A minibinder against a colicin D immunity protein domain

The starting design is a 77-residue minibinder that rests two helices and several loop residues against a largely helical, acidic face of its target, a colicin D immunity protein domain-containing protein from Intrasporangiaceae.

Target: MQVYEEMVRDALSELADEDFQRQVWTSLTPSGQSSLEECWERLFDDSGLGAALDGPTEVFGEHPDQCLRELDAALRLVPATASADDVIASDEMGLVRGLAKSTLGHLPD

Starting binder: SIDPRDDLRRRREEMLPETIALLERLLAARGVEAVIEPQPGSPRFTMRQFDLATGRAAVRDVAFYQISRAVRAQLAA

Structure prediction before any mutation:
């Protein structure tokens, strides 16, 4: 499966960016908007990363790939039914932001 | 077991033909013929457009989230 690295990096940057989340995920304007769910879909589905990580071959290396799997697990803990404001404020999302930032730092140049 | 991530992925795949058809219909109503087809071995799509009024054609590489955003933008207009 082809992996679109620039999309992976952009989605990780969004997951790490609390200010962006407060400005954009809370917006009620329908066009041109993002959300946690859309960002999560971009990170693993639209980028091809999820399919590639499930395959037999390393994507970015053993450690970065494990960081991505841990990030995906942390995302599953975020309350799915909470408002955007409650999600952003949650301890679960705080963990996601930290893991996303750390994962970005481990991706090869 | 039921994994929310796998459920979301499955729903996206089920919704994809309807989302594509809707965007193509919305664009056709504005005089733009569009064909959106998956790229082999890729999570991406090729979108071919033809503007009936001007005769201009375009080809774009798009992801599913861009198709979804385009539908929302058309419906909000």
């Amino acid at each position: 499966m082809q992996v679109y690295e620039e999309m992976v990096r952009d989605a990780l940057s969004e997951l790490a960016d609390e200010d962006f989340q407060r400005q954009v995920w809370t917006s009620l304007t329908p066009s041109g908007q993002s959300s946690l769910e859309e960002c999560w879909e971009r990170l693993f589905d639209d980028s091809g990363l999820g399919a590639a990580l499930d395959g037999p071959t390393e994507v970015f290396g053993e450690h970065p790939d494990q960081c991505l799997r841990e990030l995906d697990a942390a995302l599953r803990l975020v309350p799915a039914t909470a408002s955007a404001d409650d999600v952003i404020a949650s301890d679960e999302m705080g963990l996601v932001r930290g893991l996303a930032k750390s994962t970005l730092g481990h991706l090869p140049d | 077991s039921i994994d929310p991530r796998d459920d979301l992925r499955r729903r996206r795949e089920e919704m994809l033909p309807e989302t594509i058809a809707l965007l193509e219909r919305l664009l056709a109503a504005r005089g733009v013929e569009a064909v959106i087809e998956p790229q082999p071995g890729s999570p991406r799509f090729t979108m071919r457009q033809f503007d009936l009024a001007t005769g201009r054609a375009a080809v774009r590489d798009v992801a599913f989230y861009q198709i979804s955003r385009a539908v929302r933008a058309q419906l909000a207009a």

From the binder's first helix, Arg5 and Arg9 form salt bridges with target Asp45, and Arg12 with target Asp46. From the second, Arg69 and Arg72 pair with target Glu38, while Tyr65 lies against the target's Met7, Glu38, Arg42 and Asp46. A binder loop carrying Ser42, Pro43 and Arg44 meets target Tyr4. All structures and outcomes here are predicted by computation, and none is measured. Each mutant is compared with its parent, the best design up to that point.

The first mutant is Y65E, and predicted affinity decreases sharply. No reliable bound arrangement emerges. The parent's tyrosine sits against target Glu38 and Asp46, so a glutamate here probably brings like charges together while giving up the ring's packing.

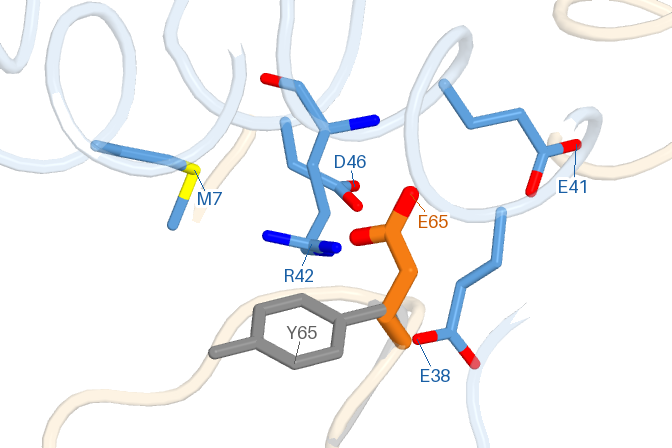
Y65E overlaid on the parent's pose near target Glu38, Arg42 and Asp46, with the old side chain gray, the new one orange and target residues blue. Dashes in these pictures mark polar contacts in a single prediction; the text counts only contacts that most of the models share.

A63D is expected to hurt badly. Binder Ala63, in a loop, rests against target Asp46, and with aspartate in its place the binder has no dependable pose. The larger side chain may crowd the site as well as repel the target's carboxylate.

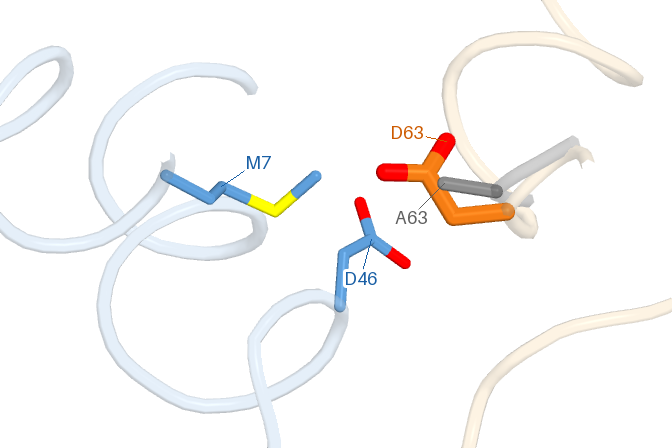
A63D placed on the parent's pose beside target Met7 and Asp46.

With R12Y, predicted affinity falls steeply and the docking becomes uncertain. Binder Arg12 lies along target Asp45 and pairs with Asp46. Tyrosine has bulk but no positive charge, which is probably what these acids favor.

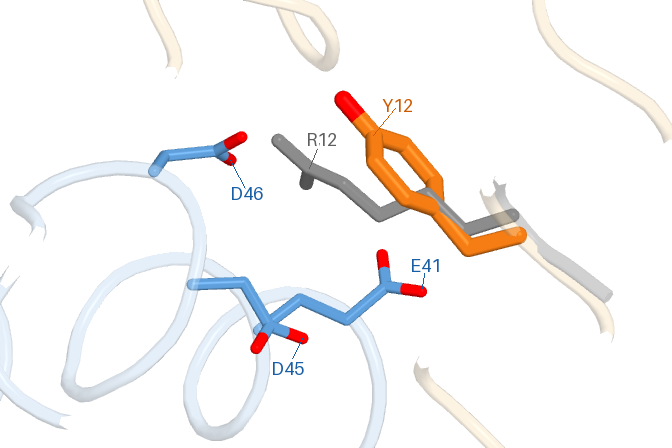
R12Y on the parent's pose, with target Glu41, Asp45 and Asp46.

R72Q brings a large decrease in predicted affinity, again without a trustworthy pose. Glutamine is polar, but it is shorter than arginine and neutral, so it cannot reproduce the salt bridge from the binder's second helix to target Glu38.

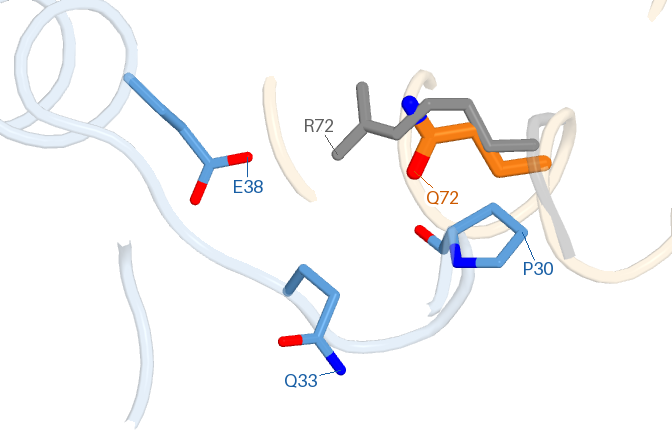
R72Q superimposed on the parent's pose near target Pro30, Gln33 and Glu38.

F64Y leaves predicted affinity about the same. Either ring, at the start of the binder's second helix, only grazes target Asp46, and the added hydroxyl finds no evident partner. The parent keeps its phenylalanine.

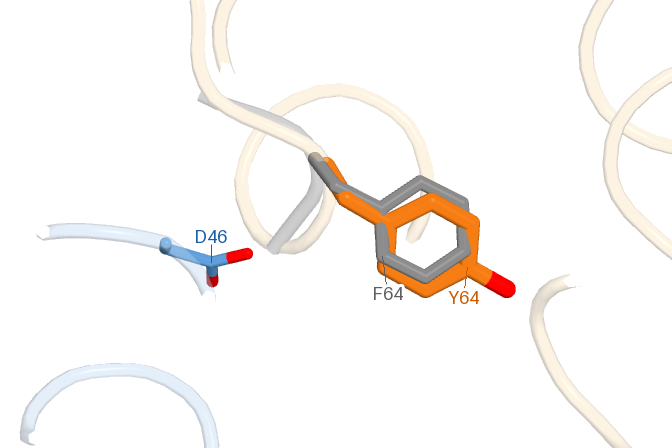
F64Y beside target Asp46.

R72P is expected to hurt severely, and the binder cannot be placed with confidence. Proline removes the charge that pairs with target Glu38. It also lacks a backbone amide hydrogen and may distort the binder's helix.

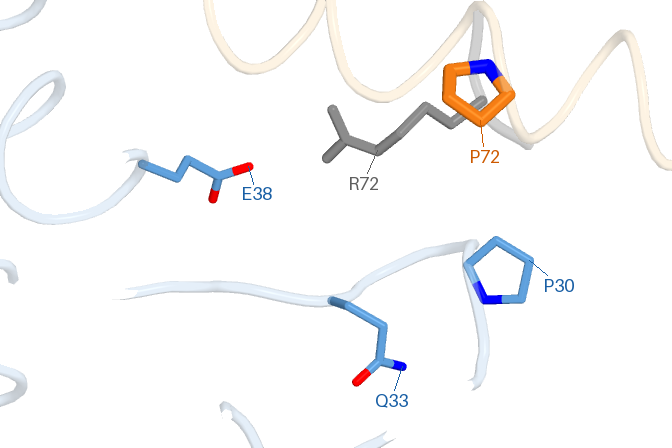
R72P laid over the parent's pose, with target Pro30, Gln33 and Glu38.

Predicted affinity drops far below the parent's with R5H. Binder Arg5 packs against target Trp40 and Arg76 while its tip pairs with Asp45. Histidine, shorter and mostly uncharged, seems unable to do both jobs, and the mutant has no convincing pose.

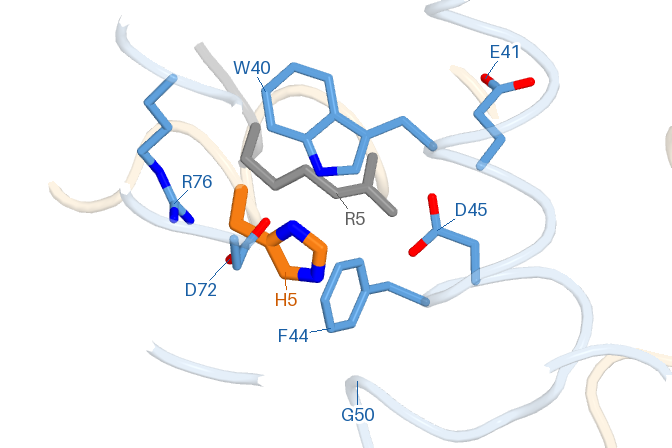
R5H on the parent's pose among target residues including Trp40, Asp45 and Arg76.

R44Q increases predicted affinity greatly. Both the old and new side chains in this binder loop lie against target Tyr4, so the contacts do not explain the gain. Perhaps a neutral residue suits this aromatic edge of the site better. This mutant becomes the parent.

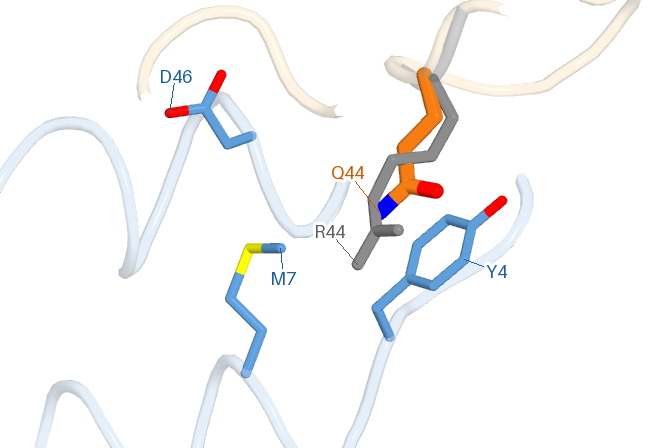
R44Q with target Tyr4, Met7 and Asp46.

Changing that same residue again, Q44K, is expected to hurt a great deal. Where glutamine rests on target Tyr4, lysine yields no credible complex. Both positive residues thus fare worse than glutamine, suggesting that the charge is unwelcome here, though it is unclear why arginine supports a pose and lysine does not. Gln44 stays.

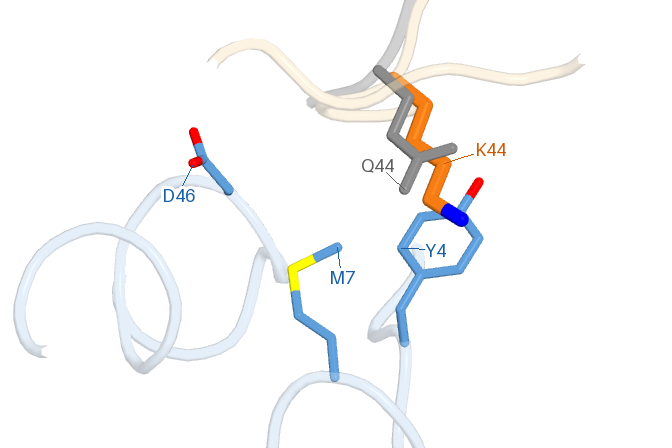
Q44K near target Tyr4, Met7 and Asp46.

Y65T is expected to help. Threonine gives up the tyrosine's contact with target Met7, keeps those with Glu38, Arg42 and Asp46, and adds Glu41. It hydrogen bonds to target Asp46 through both side chain and backbone, and binder Gln44 gains a hydrogen bond to the backbone of that same aspartate. A small, neutral donor may let the helix settle closer, without the repulsion suspected for glutamate. Thr65 is carried forward.

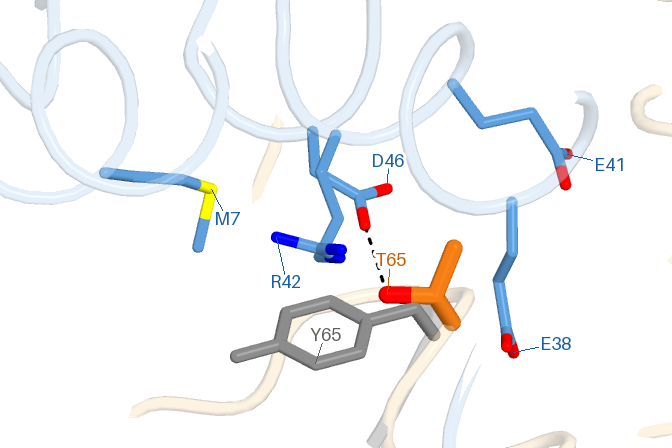
Y65T amid target Met7, Glu38, Glu41, Arg42 and Asp46.

Under R72V, predicted affinity decreases. Valine packs against target Pro30, but the salt bridge to Glu38 is gone. Contacts shift elsewhere too: binder Arg11 loses the pairing with target Glu37 that it has in this parent, and binder Arg5 gains one with target Asp72 while nearing the like charge of Arg76. Nonpolar contact apparently does not make up for the lost charge, so the binder keeps Arg72.

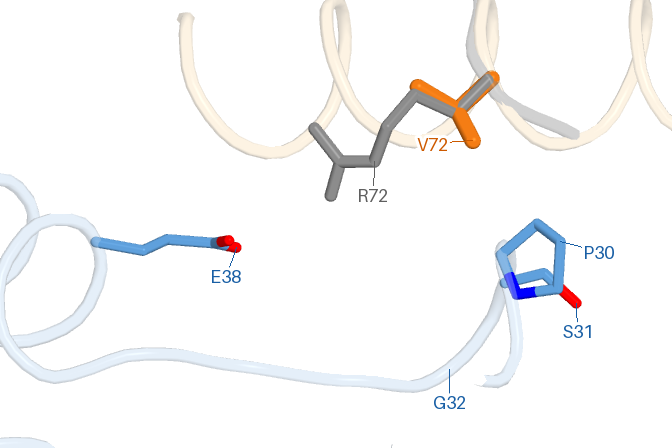
R72V with target Pro30, Ser31, Gly32 and Glu38.

Predicted affinity increases with S68R. The serine, on the binder's second helix, has no lasting contact with the target, whereas arginine reaches both Glu38 and Glu41 in salt bridges. Binder Leu8 also gains packing against target Trp40, and binder Asp3 against target Arg76. The likely lesson is that an unused position facing acids can profit from a long, positive side chain. The mutation joins the parent.

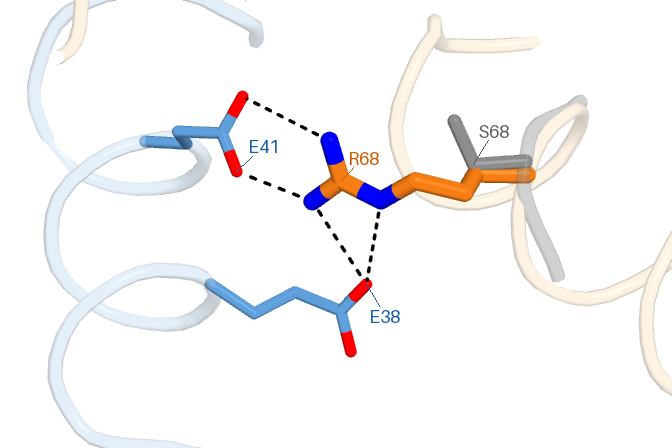
S68R alongside target Glu38 and Glu41.

The double mutant R11N with R72G is expected to hurt. In the parent, binder Arg11 pairs with target Glu37, and binder Arg72 pairs with Glu38 while packing against Pro30 and hydrogen bonding to its backbone. Neither replacement holds a steady contact, and binder Arg68 loses its bridge to target Glu38 as well. The cost cannot be divided between the two mutations, and neither is kept.

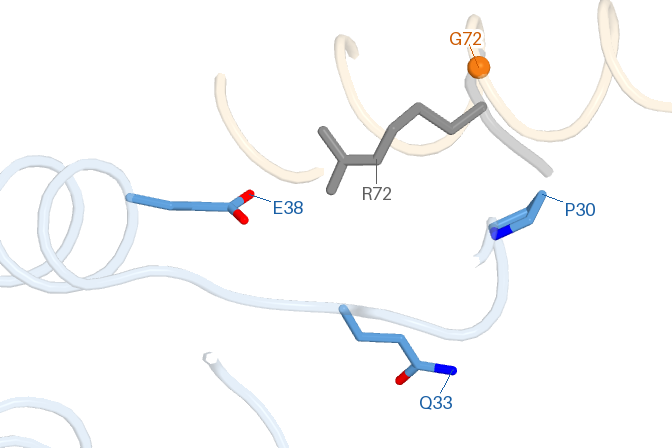
R72G, one mutation of the pair, near target Pro30, Gln33 and Glu38.

G41D and Q66D together increase predicted affinity. Binder loop position 41 makes the same backbone hydrogen bond to target Gln2 as before. On the second helix, Asp66 forms a salt bridge with target Arg42, where glutamine had no persistent contact. Binder Thr65 now hydrogen bonds to that arginine, binder Arg69 packs against it, and binder Asp61 gains a hydrogen bond to target Tyr4. Matching a positive spot on this acidic face is a plausible explanation, but neither mutation is tested alone. Both pass into the parent.

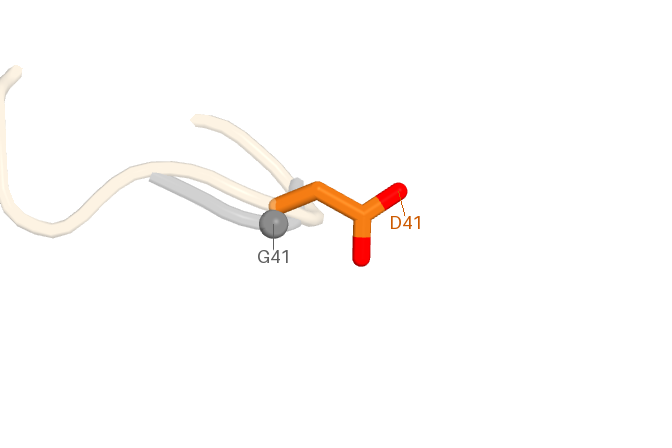
G41D, one mutation of the pair, with no target residue near enough to be drawn.

R12Q causes a large decrease in predicted affinity. Binder Arg12 by now bridges target Glu41 and Asp46 and lies along Asp45, while glutamine makes no stable contact. The loss spreads along the first helix: Arg5 lets go of target Asp45 and Arg76, and Leu8 of target Trp40. Taken with the tyrosine result, this suggests that arginine's charge and reach anchor the helix.

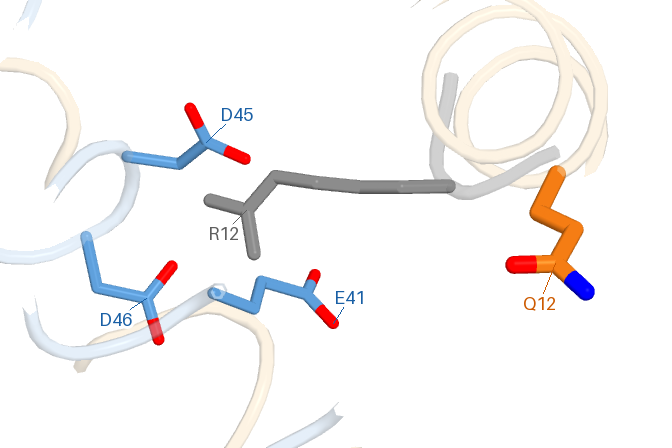
R12Q with target Glu41, Asp45 and Asp46.

A63K is expected to hurt heavily, leaving no well-defined pose. Lysine might seem a natural partner for target Asp46, which the binder's alanine touches. Since both lysine and aspartate fare badly here, the likelier constraint is lack of room for a larger, charged side chain. Ala63 remains.

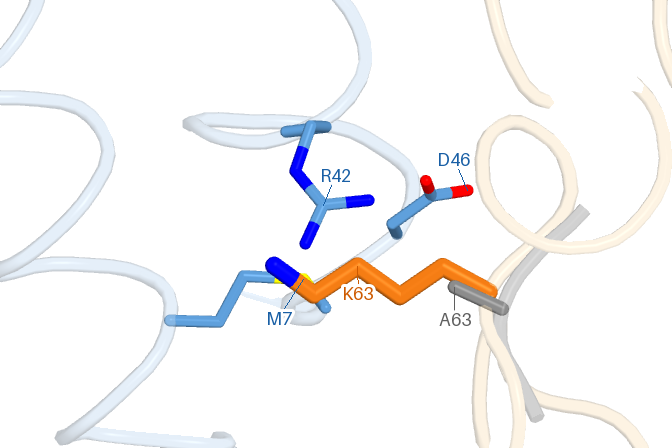
A63K overlaid on the parent's pose near target Met7, Arg42 and Asp46.

The best design overall carries G41D, R44Q, Y65T, Q66D and S68R. Its predicted affinity is far above that of the starting design, and its interface is modelled with confidence.

Final binder: SIDPRDDLRRRREEMLPETIALLERLLAARGVEAVIEPQPDSPQFTMRQFDLATGRAAVRDVAFTDIRRAVRAQLAA

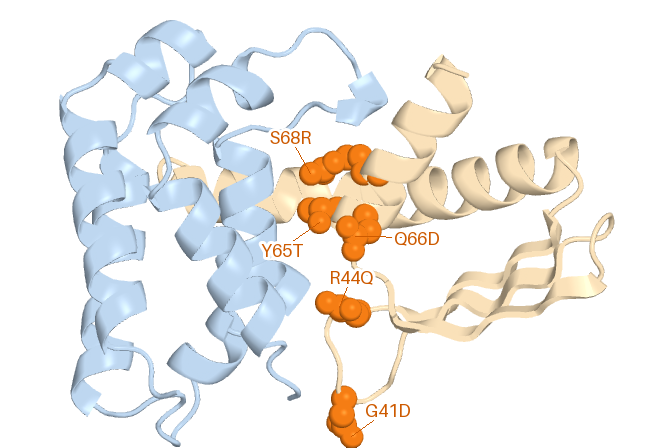
The final complex, with the target pale blue, the binder pale orange and side chains that differ from the start as orange spheres.

The predictions favor a binder that meets this target's acids with arginines on both helices. Binder Arg5 and Arg9 pair with target Asp45, Arg12 with Glu41 and Asp46, Arg68 with Glu38 and Glu41, and Arg69 and Arg72 with Glu38, while binder Arg11 reaches target Glu37. The evidence from single mutations is clearest at binder positions 5, 12, 68 and 72, where arginine does better than every alternative tried.

Close to target Asp46, the predictions favor small, uncharged residues: alanine at binder position 63 and hydrogen-bonding threonine at 65. Against target Tyr4, they prefer neutral glutamine at binder position 44. The target's own arginines are met by acids, Arg76 by binder Asp3 and Arg42 by binder Asp66, though the benefit of Asp66 is seen only together with Asp41. The changes to avoid are a charged side chain at binder position 63, an acid at 65, a positive residue at 44, and neutral replacements for the arginines at 5, 12 and 72.